Binder edits against the aspartate carbamoyltransferase regulatory chain

The target was the aspartate carbamoyltransferase regulatory chain from Bacteroidota.

Target sequence: MEERHLIVTAIKNGTVLDHIPADQIYRVMDILGLRGAPNQITVGINLDSKTLGKKGIIKIADRWLEDSEVNRLALVAPNATINIIKDFQVTEKKVIRTPKEIVGIARCNNPKCITNHEPIKTRFTTIEKNGEISLLCHYCEKITPAQKIKIISGDDE

Starting minibinder sequence: EPVEVEDFEFDWFYTDDDEDASISDGAIFITYFRPADDPDALYVLIIRYKNGRNRAWLEELDQ

Predicted structure:
């Protein structure tokens, strides 16, 4: 009864990620470590969007994103917007910017690439087409499409 | 086990690109939360809007 308003209502403070492609929602959840987090998390799926056709939204109570998290988001949701909420108001909107060059945050999908066999940081040029990004590897010159980008986590050992 | 609950209100705030973004048929909202009196438990509230009606399910997730 009264509790339903608290569960699904607007957040007082935190972050709202909007314009997430519908097929990237849970990938974003994983990148941000939101599964099992202590924060209240609301995910909206299959929402109409004039820009994307269908979109997802993630509301994260009492949490803001660090620059490293934003950079990883650029690889899976380059058109998403980050809304900073304070006292139930959007106080800042950040547009995710796709860097021209990606260093050390994505793995090369080519198993024969030297970066998968030696301790060499990966390096890619971003290729943006129709709102999606692909990564051109500087070493093996193979292209990793958006759907196959593997993010290097801090604790992948 | 799921518990179907039909009564709820959902507010979410506006975004510039979708001005008057309405809840589309088939929209799903999933809220993950921990009750204040049992913070080790993880619950999910699932709400689906379809055919002008909201259906809600509440489940405890295993950790």

All structures and binding effects described here were computed, and none should be taken as an experimental finding.

1. The first mutant introduced D11E/D16T/A21S into the starting binder's loops. Asp11 had grazed target Val8, Asp16 had formed a salt bridge with target Lys93, and Ala21 had lacked a stable partner. For this binder, the edits were predicted to help binding, and the mutant became the current lead. The binder shifted: Glu9 and Glu11 made backbone hydrogen bonds with target Val8, Thr16 rested against target Asn83 and Val90, and Ser21 hydrogen-bonded to target Lys55. Together these probably outweighed the lost salt bridge, though no edit was isolated.

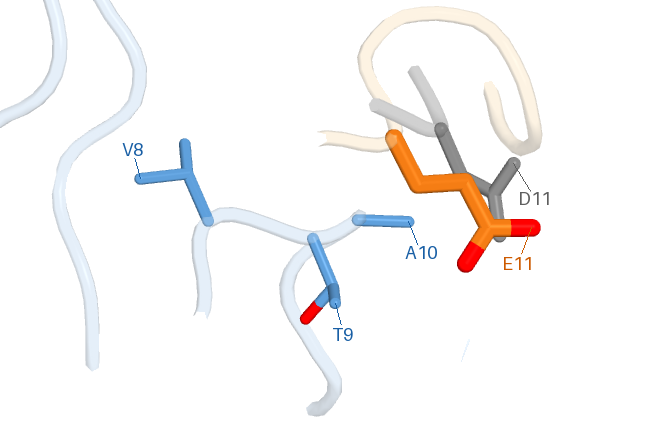
D11E beside target Val8, Thr9 and Ala10, with the old side chain gray, the new one orange and target residues blue. Throughout, dashed lines are the polar contacts of just the one model drawn; some don't hold up in repeat predictions, and the text doesn't count them.

2. D20V/I30R/R34F altered loop residue Asp20, which had hydrogen-bonded to target Ser49, Lys50 and Thr51 and paired with target Lys55. Ile30, in the first strand, had contacted target Val43 and Ile45, and loop residue Arg34 had bonded to the target backbone at Gly36 and Ala37. Following these edits, the binder was predicted to bind far more weakly. It could not be placed reliably on the target. Removing the Asp20 network and putting a charge beside hydrophobic residues were both plausible causes.

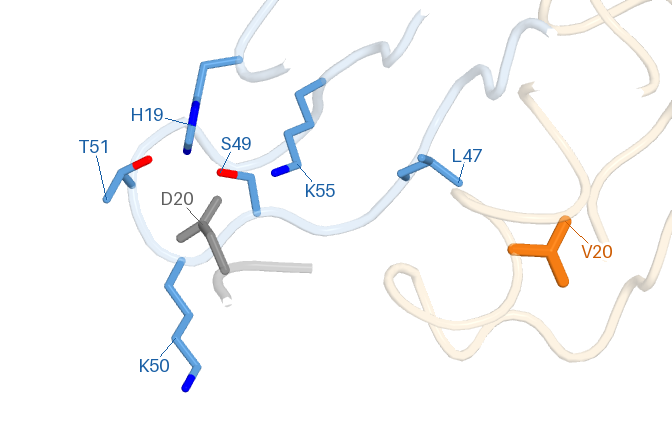
D20V superimposed on the earlier pose, with target His19, Leu47, Ser49, Lys50, Thr51 and Lys55.

3. I30W/R34L/D37E replaced the same Ile30 and Arg34, along with loop residue Asp37, which had no lasting contact. The binder ended up binding worse in the model. Trp30 kept the backbone bond to target Val43 and reached target Tyr26, but Leu34 lost the arginine's hydrogen bonds, and binder Asp20 lost part of its network. These polar losses may have outweighed the added packing.

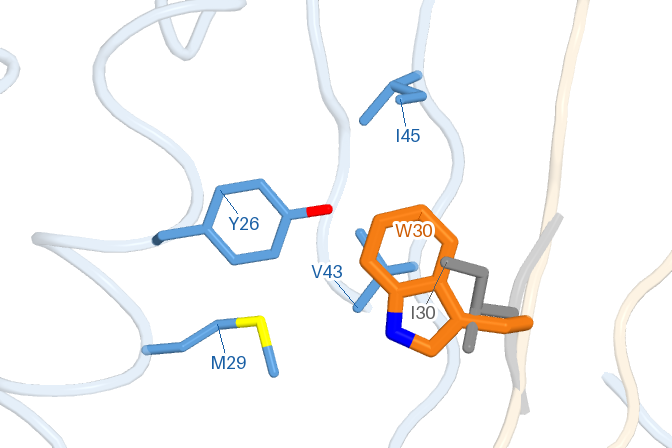
I30W with target Tyr26, Met29, Val43 and Ile45.

4. A27D/I30M/T31S lay in the first strand, where Ala27 had brushed target Leu47, Ile30 had leaned on target Ile45, and Thr31 had contacted target Val8, Gln40 and Thr42. Predicted engagement of the target by this mutant waned. Met30 preserved the isoleucine's contacts and Ser31 still bonded to target Thr42, while Asp27 lay against target Leu47. That charge beside a hydrophobic side chain may have been costly, as may the loss of binder Asp20 contacts with target Ser49 and Lys50.

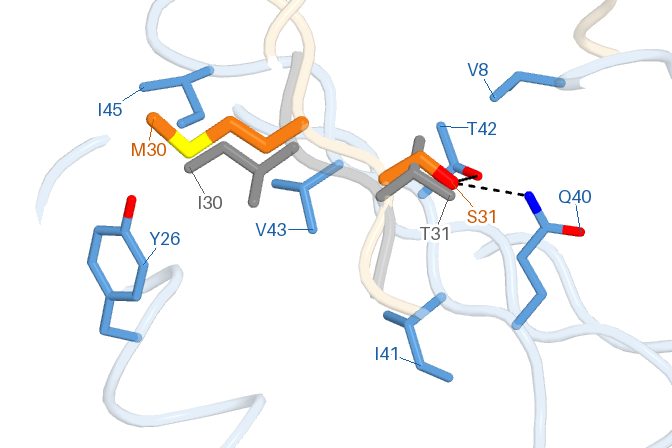
I30M and T31S with target Val8, Tyr26, Gln40 to Val43, and Ile45.

5. E11H/F29R/T31E changed Glu11, backbone-paired with target Val8; Phe29, lying over target Gly44 and Leu47; and Thr31, bonded to target Thr42. The combination was roughly binding-neutral in the prediction and was not kept. His11 lost contact, Glu31 retained the bond, and Arg29 touched target Thr42 but approached the like-charged target Lys59. New hydrogen bonds from binder Tyr14 and Ser24 may have offset the drawbacks.

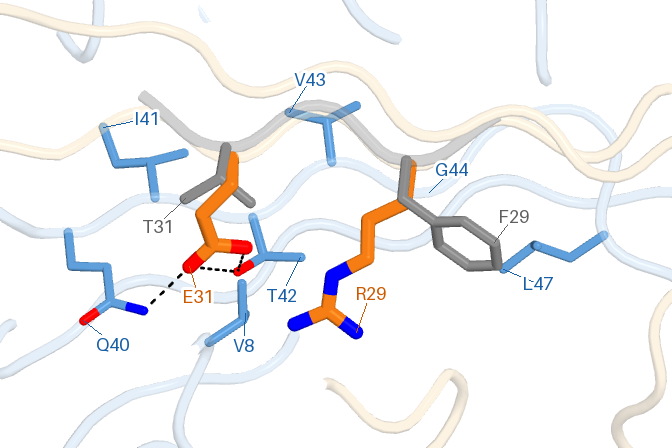
T31E and F29R with target Val8, Gln40 to Gly44, and Leu47.

6. F29M alone replaced the aromatic ring over target Gly44 and Leu47. Following F29M, the binder was predicted to bind more strongly, and it became the current lead. Met29 fitted against target Thr9, Thr42 and Gly44, while binder Phe13 met target Leu47 and binder Trp12 gave up some packing. A flexible, uncharged side chain apparently suited this surface better than a rigid ring.

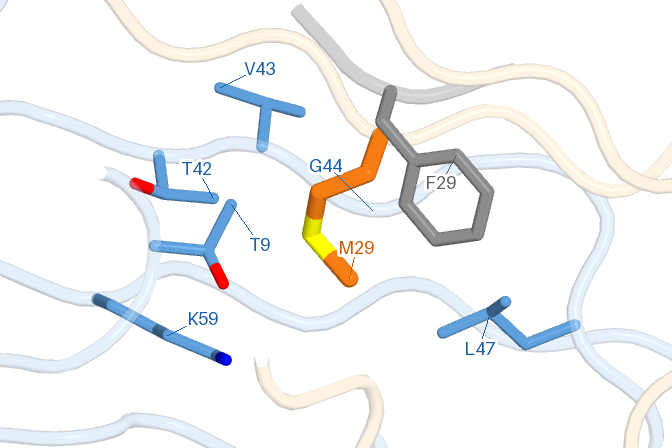
F29M with target Thr9, Thr42 to Gly44, Leu47 and Lys59.

7. I30P changed the strand residue whose backbone had paired with target Val43. The binder ended up with far worse predicted binding, and no dependable complex emerged. Proline lacks an amide hydrogen and fits poorly within strands, so it probably disrupted the pairing between the chains.

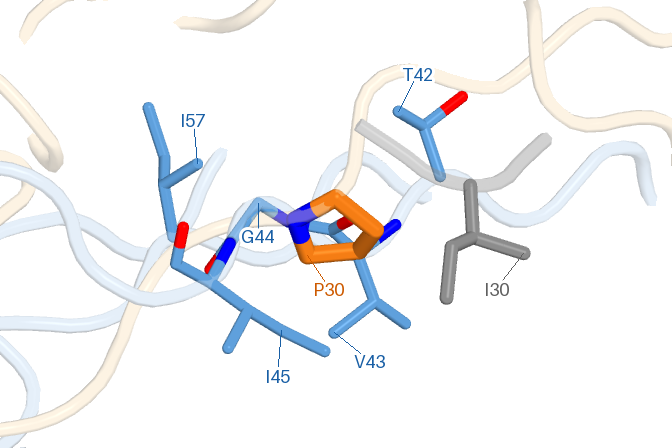
I30P superimposed on the earlier pose, with target Thr42 to Ile45 and Ile57.

8. D25K reversed the charge of a loop residue that had only skimmed target Asn46. Modelled engagement by the D25K mutant waned. Lys25 was equally peripheral, so the contacts did not explain the result.

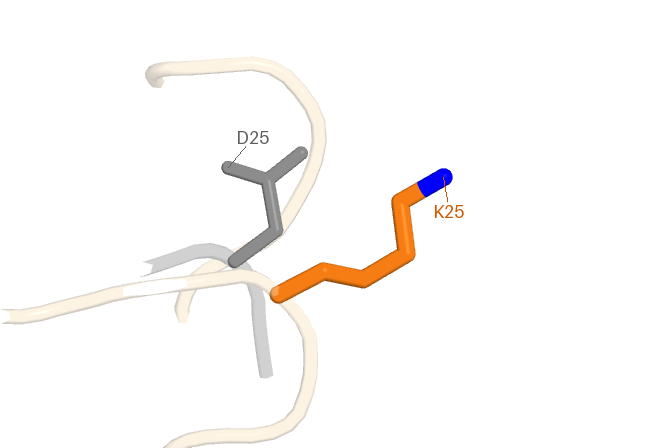
D25K, with no target residue near enough to be drawn.

9. E9R/S24D/Y32A affected Glu9, loosely adjacent to target His5 through Val8; Ser24, hydrogen-bonded to target Asp48; and strand residue Tyr32, backbone-paired with target Ile41. For this binder, the edits greatly hindered predicted binding. Arg9 gained backbone bonds with target Leu6 and Val8, and Ala32 kept its pairing, but Asp24 sat close to target Asp48. Trading a hydrogen bond for repulsion probably contributed, although the other edits could not be excluded.

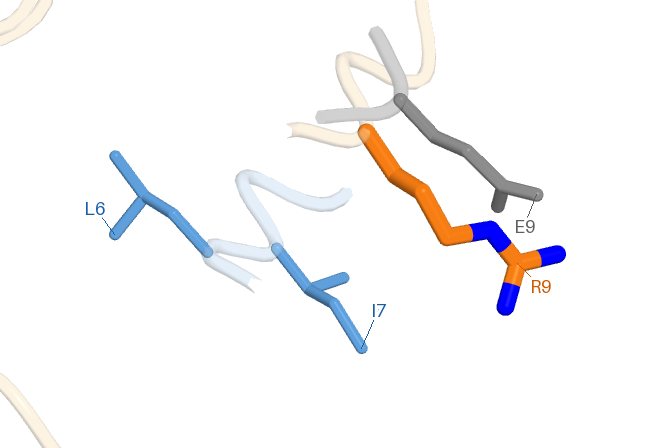
E9R with target Leu6 and Ile7, the old binder superimposed on the new pose.

10. E9F changed only Glu9, at the fringe of the target's N-terminal loop. Following E9F, the binder was expected to bind more weakly. Phe9 found no stable partner, and binder Tyr14 lost contacts with target Ile11, Lys59 and Ile85, suggesting that the binder's loop had been disturbed.

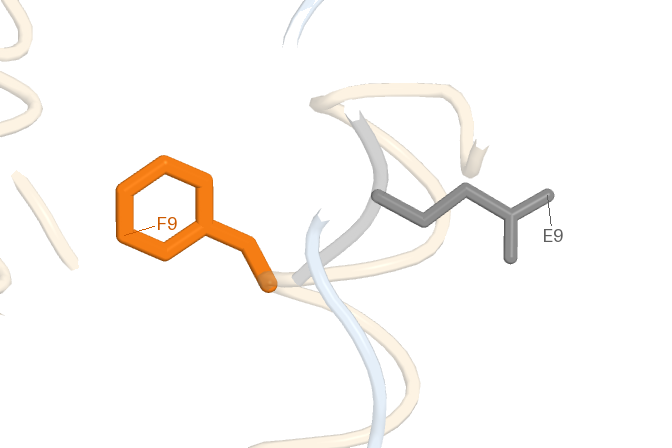
E9F, the old binder superimposed on the new pose, with no target residue in drawing range.

11. D18A removed a loop carboxylate that had paired with target Lys55 in the starting design but now lay near target Asp18. The binder ended up binding better in the model and became the current lead. Ala18 made no lasting contact, while binder Thr16 settled against target Asp18, Thr15 met target Ile85, and the Tyr14 backbone bonded to target Lys59. Relief of charge repulsion was the likely reason.

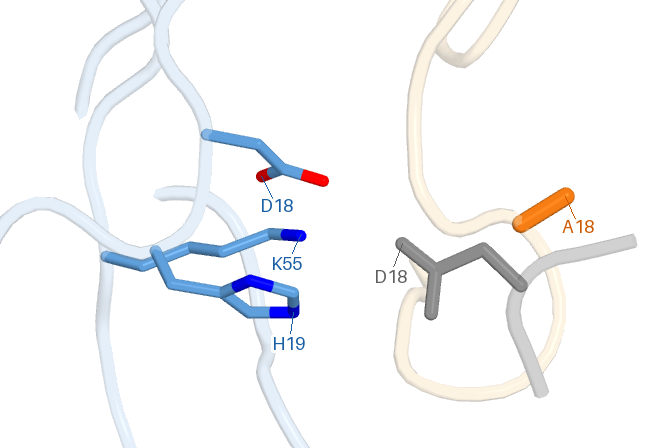
Binder edit D18A with target Asp18, His19 and Lys55.

12. V5W/S22K/I28V involved Val5, which had no regular contact, and loop residue Ser22 and strand residue Ile28, backbone-paired with target Asp48 and Ile45, respectively. Computed engagement by this mutant waned sharply. Both pairings survived and Trp5 remained free, but binder Tyr14, Thr15 and Leu45 lost contacts with target Lys59, Val90 and Val8, respectively. Contacts at the edited sites did not account for so large a decline.

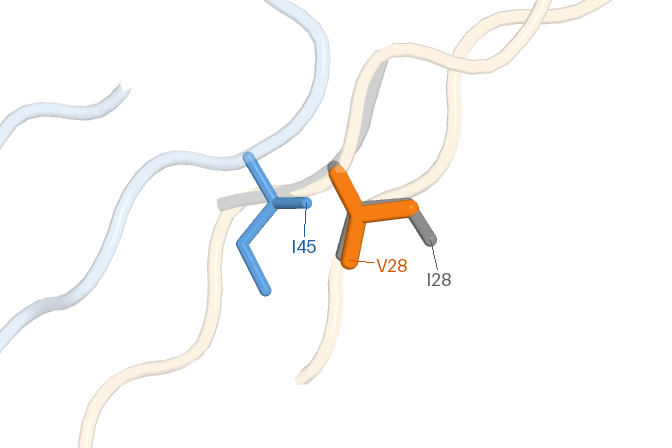
I28V with target Ile45.

13. E9N/D17Q/S21Y altered loop residues: Glu9 had by now contacted target His5 and Leu6, Asp17 had bonded to target Asp18 and His19, and Ser21 to target Lys55. The edits were predicted to hinder binding severely. The binder moved, leaving Asn9 detached, Gln17 against target Ala10 and Ile85, and Tyr21 against target Leu47 and Lys55. The new contacts apparently could not replace the former hydrogen bonds.

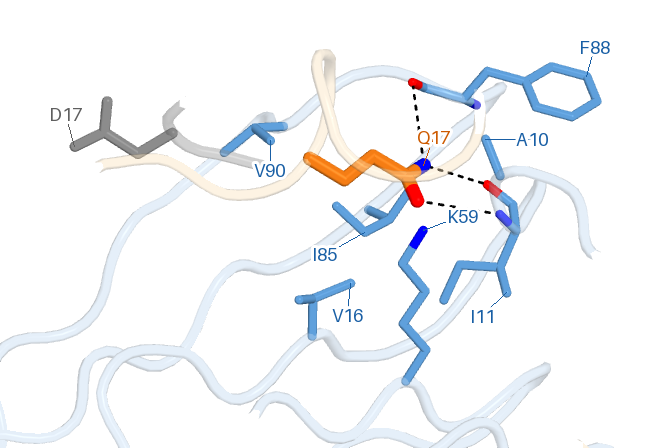
D17Q with target Ala10, Ile11, Val16, Lys59, Ile85, Phe88 and Val90, the old binder superimposed on the new pose.

14. E9P/D17E/D20R again changed Glu9 and Asp17, together with Asp20, which had bonded to target His19, Ser49 through Thr51, and Lys55. Following these edits, the modelled binder bound more weakly. Its position shifted, and none of the new residues held a contact. Arginine was probably ill suited to the lysine-rich site that Asp20 had occupied, though its effect was not isolated.

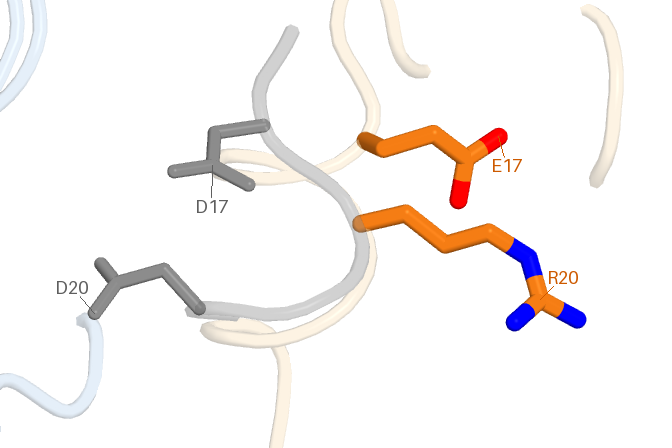
D20R and D17E, the old binder superimposed on the new pose, with no target residue close enough to show.

15. D7N/F8W/D17Y replaced loop residues Asp7 and Phe8, neither in sustained contact, and Asp17, the partner of target Asp18 and His19. The binder ended up with far worse computed binding. It shifted, Asn7 and Trp8 stayed free, Tyr17 only grazed the target, and binder Trp12 and Phe13 left target Leu47. This was consistent with Asp17 helping to position the loop.

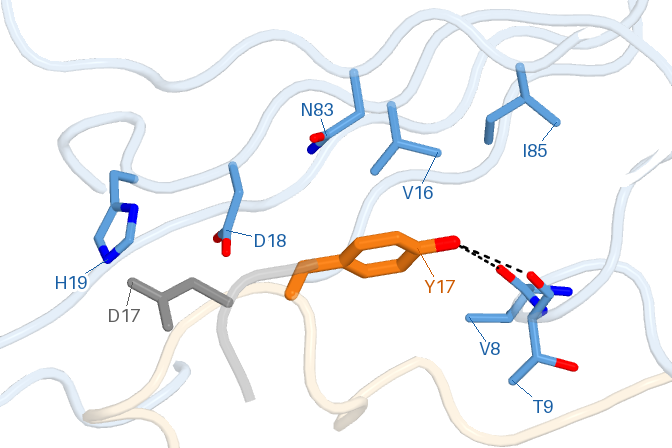
D17Y with target Val8, Thr9, Val16, Asp18, His19, Asn83 and Ile85.

16. I47A shortened a second-strand residue in marginal contact with target Val8 and Thr9. Predicted engagement by the I47A mutant waned. Ala47 made no stable contact, binder Tyr14 changed partners, and binder Thr15 left target Ile85. The larger side chain may have supported the interface indirectly.

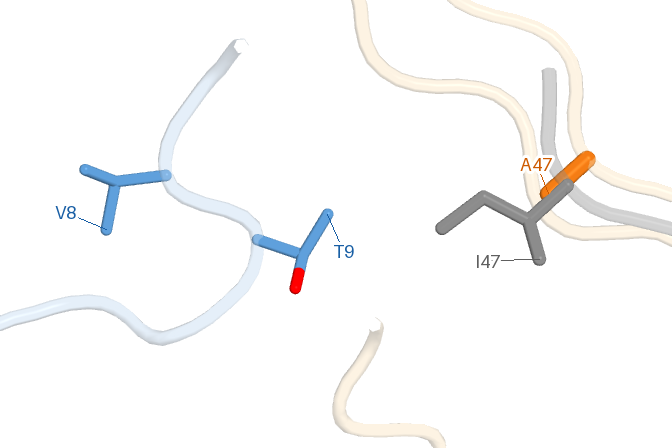
I47A with target Val8 and Thr9.

The best design was mutant 11, which carried D11E/D16T/D18A/A21S/F29M. It had a confidently modelled interface and was predicted to bind far better than the starting design.

Final sequence: EPVEVEDFEFEWFYTTDAEDSSISDGAIMITYFRPADDPDALYVLIIRYKNGRNRAWLEELDQ

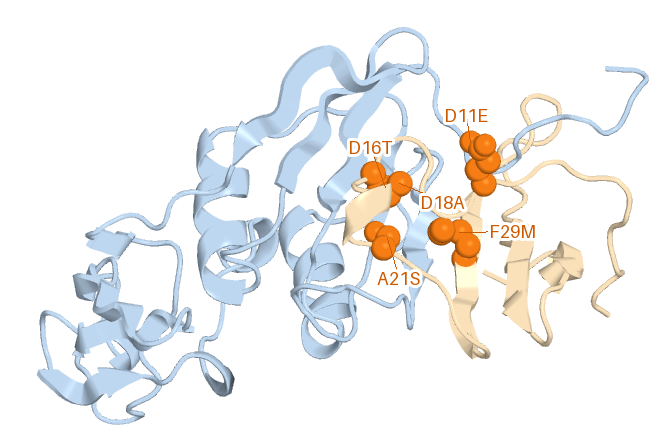
The final complex, with the target pale blue, the binder pale orange and side chains that differ from the start as orange spheres.

Overall, the predictions favored a binder strand whose Ile28, Ile30 and Tyr32 backbones paired with target Ile45, Val43 and Ile41, with flexible, nonpolar Met29 over target Thr42 and Gly44. In the binder's loop, they favored aromatic Trp12 and Phe13 against target Leu47, and short polar side chains further along: Asp17 at target His19, Asp20 at target Ser49 through Thr51 and Lys55, Ser21 at target Lys55, and Ser24 at target Asp48. These loop preferences rested on contacts and combined edits. Single edits supported a small, neutral residue at binder position 18 and retention of Glu9, Asp25 and Ile47. The features to avoid, according to the predictions, were proline in the pairing strand, acidic side chains facing target Asp18 or Asp48, and changes that loosened the network around binder Asp20.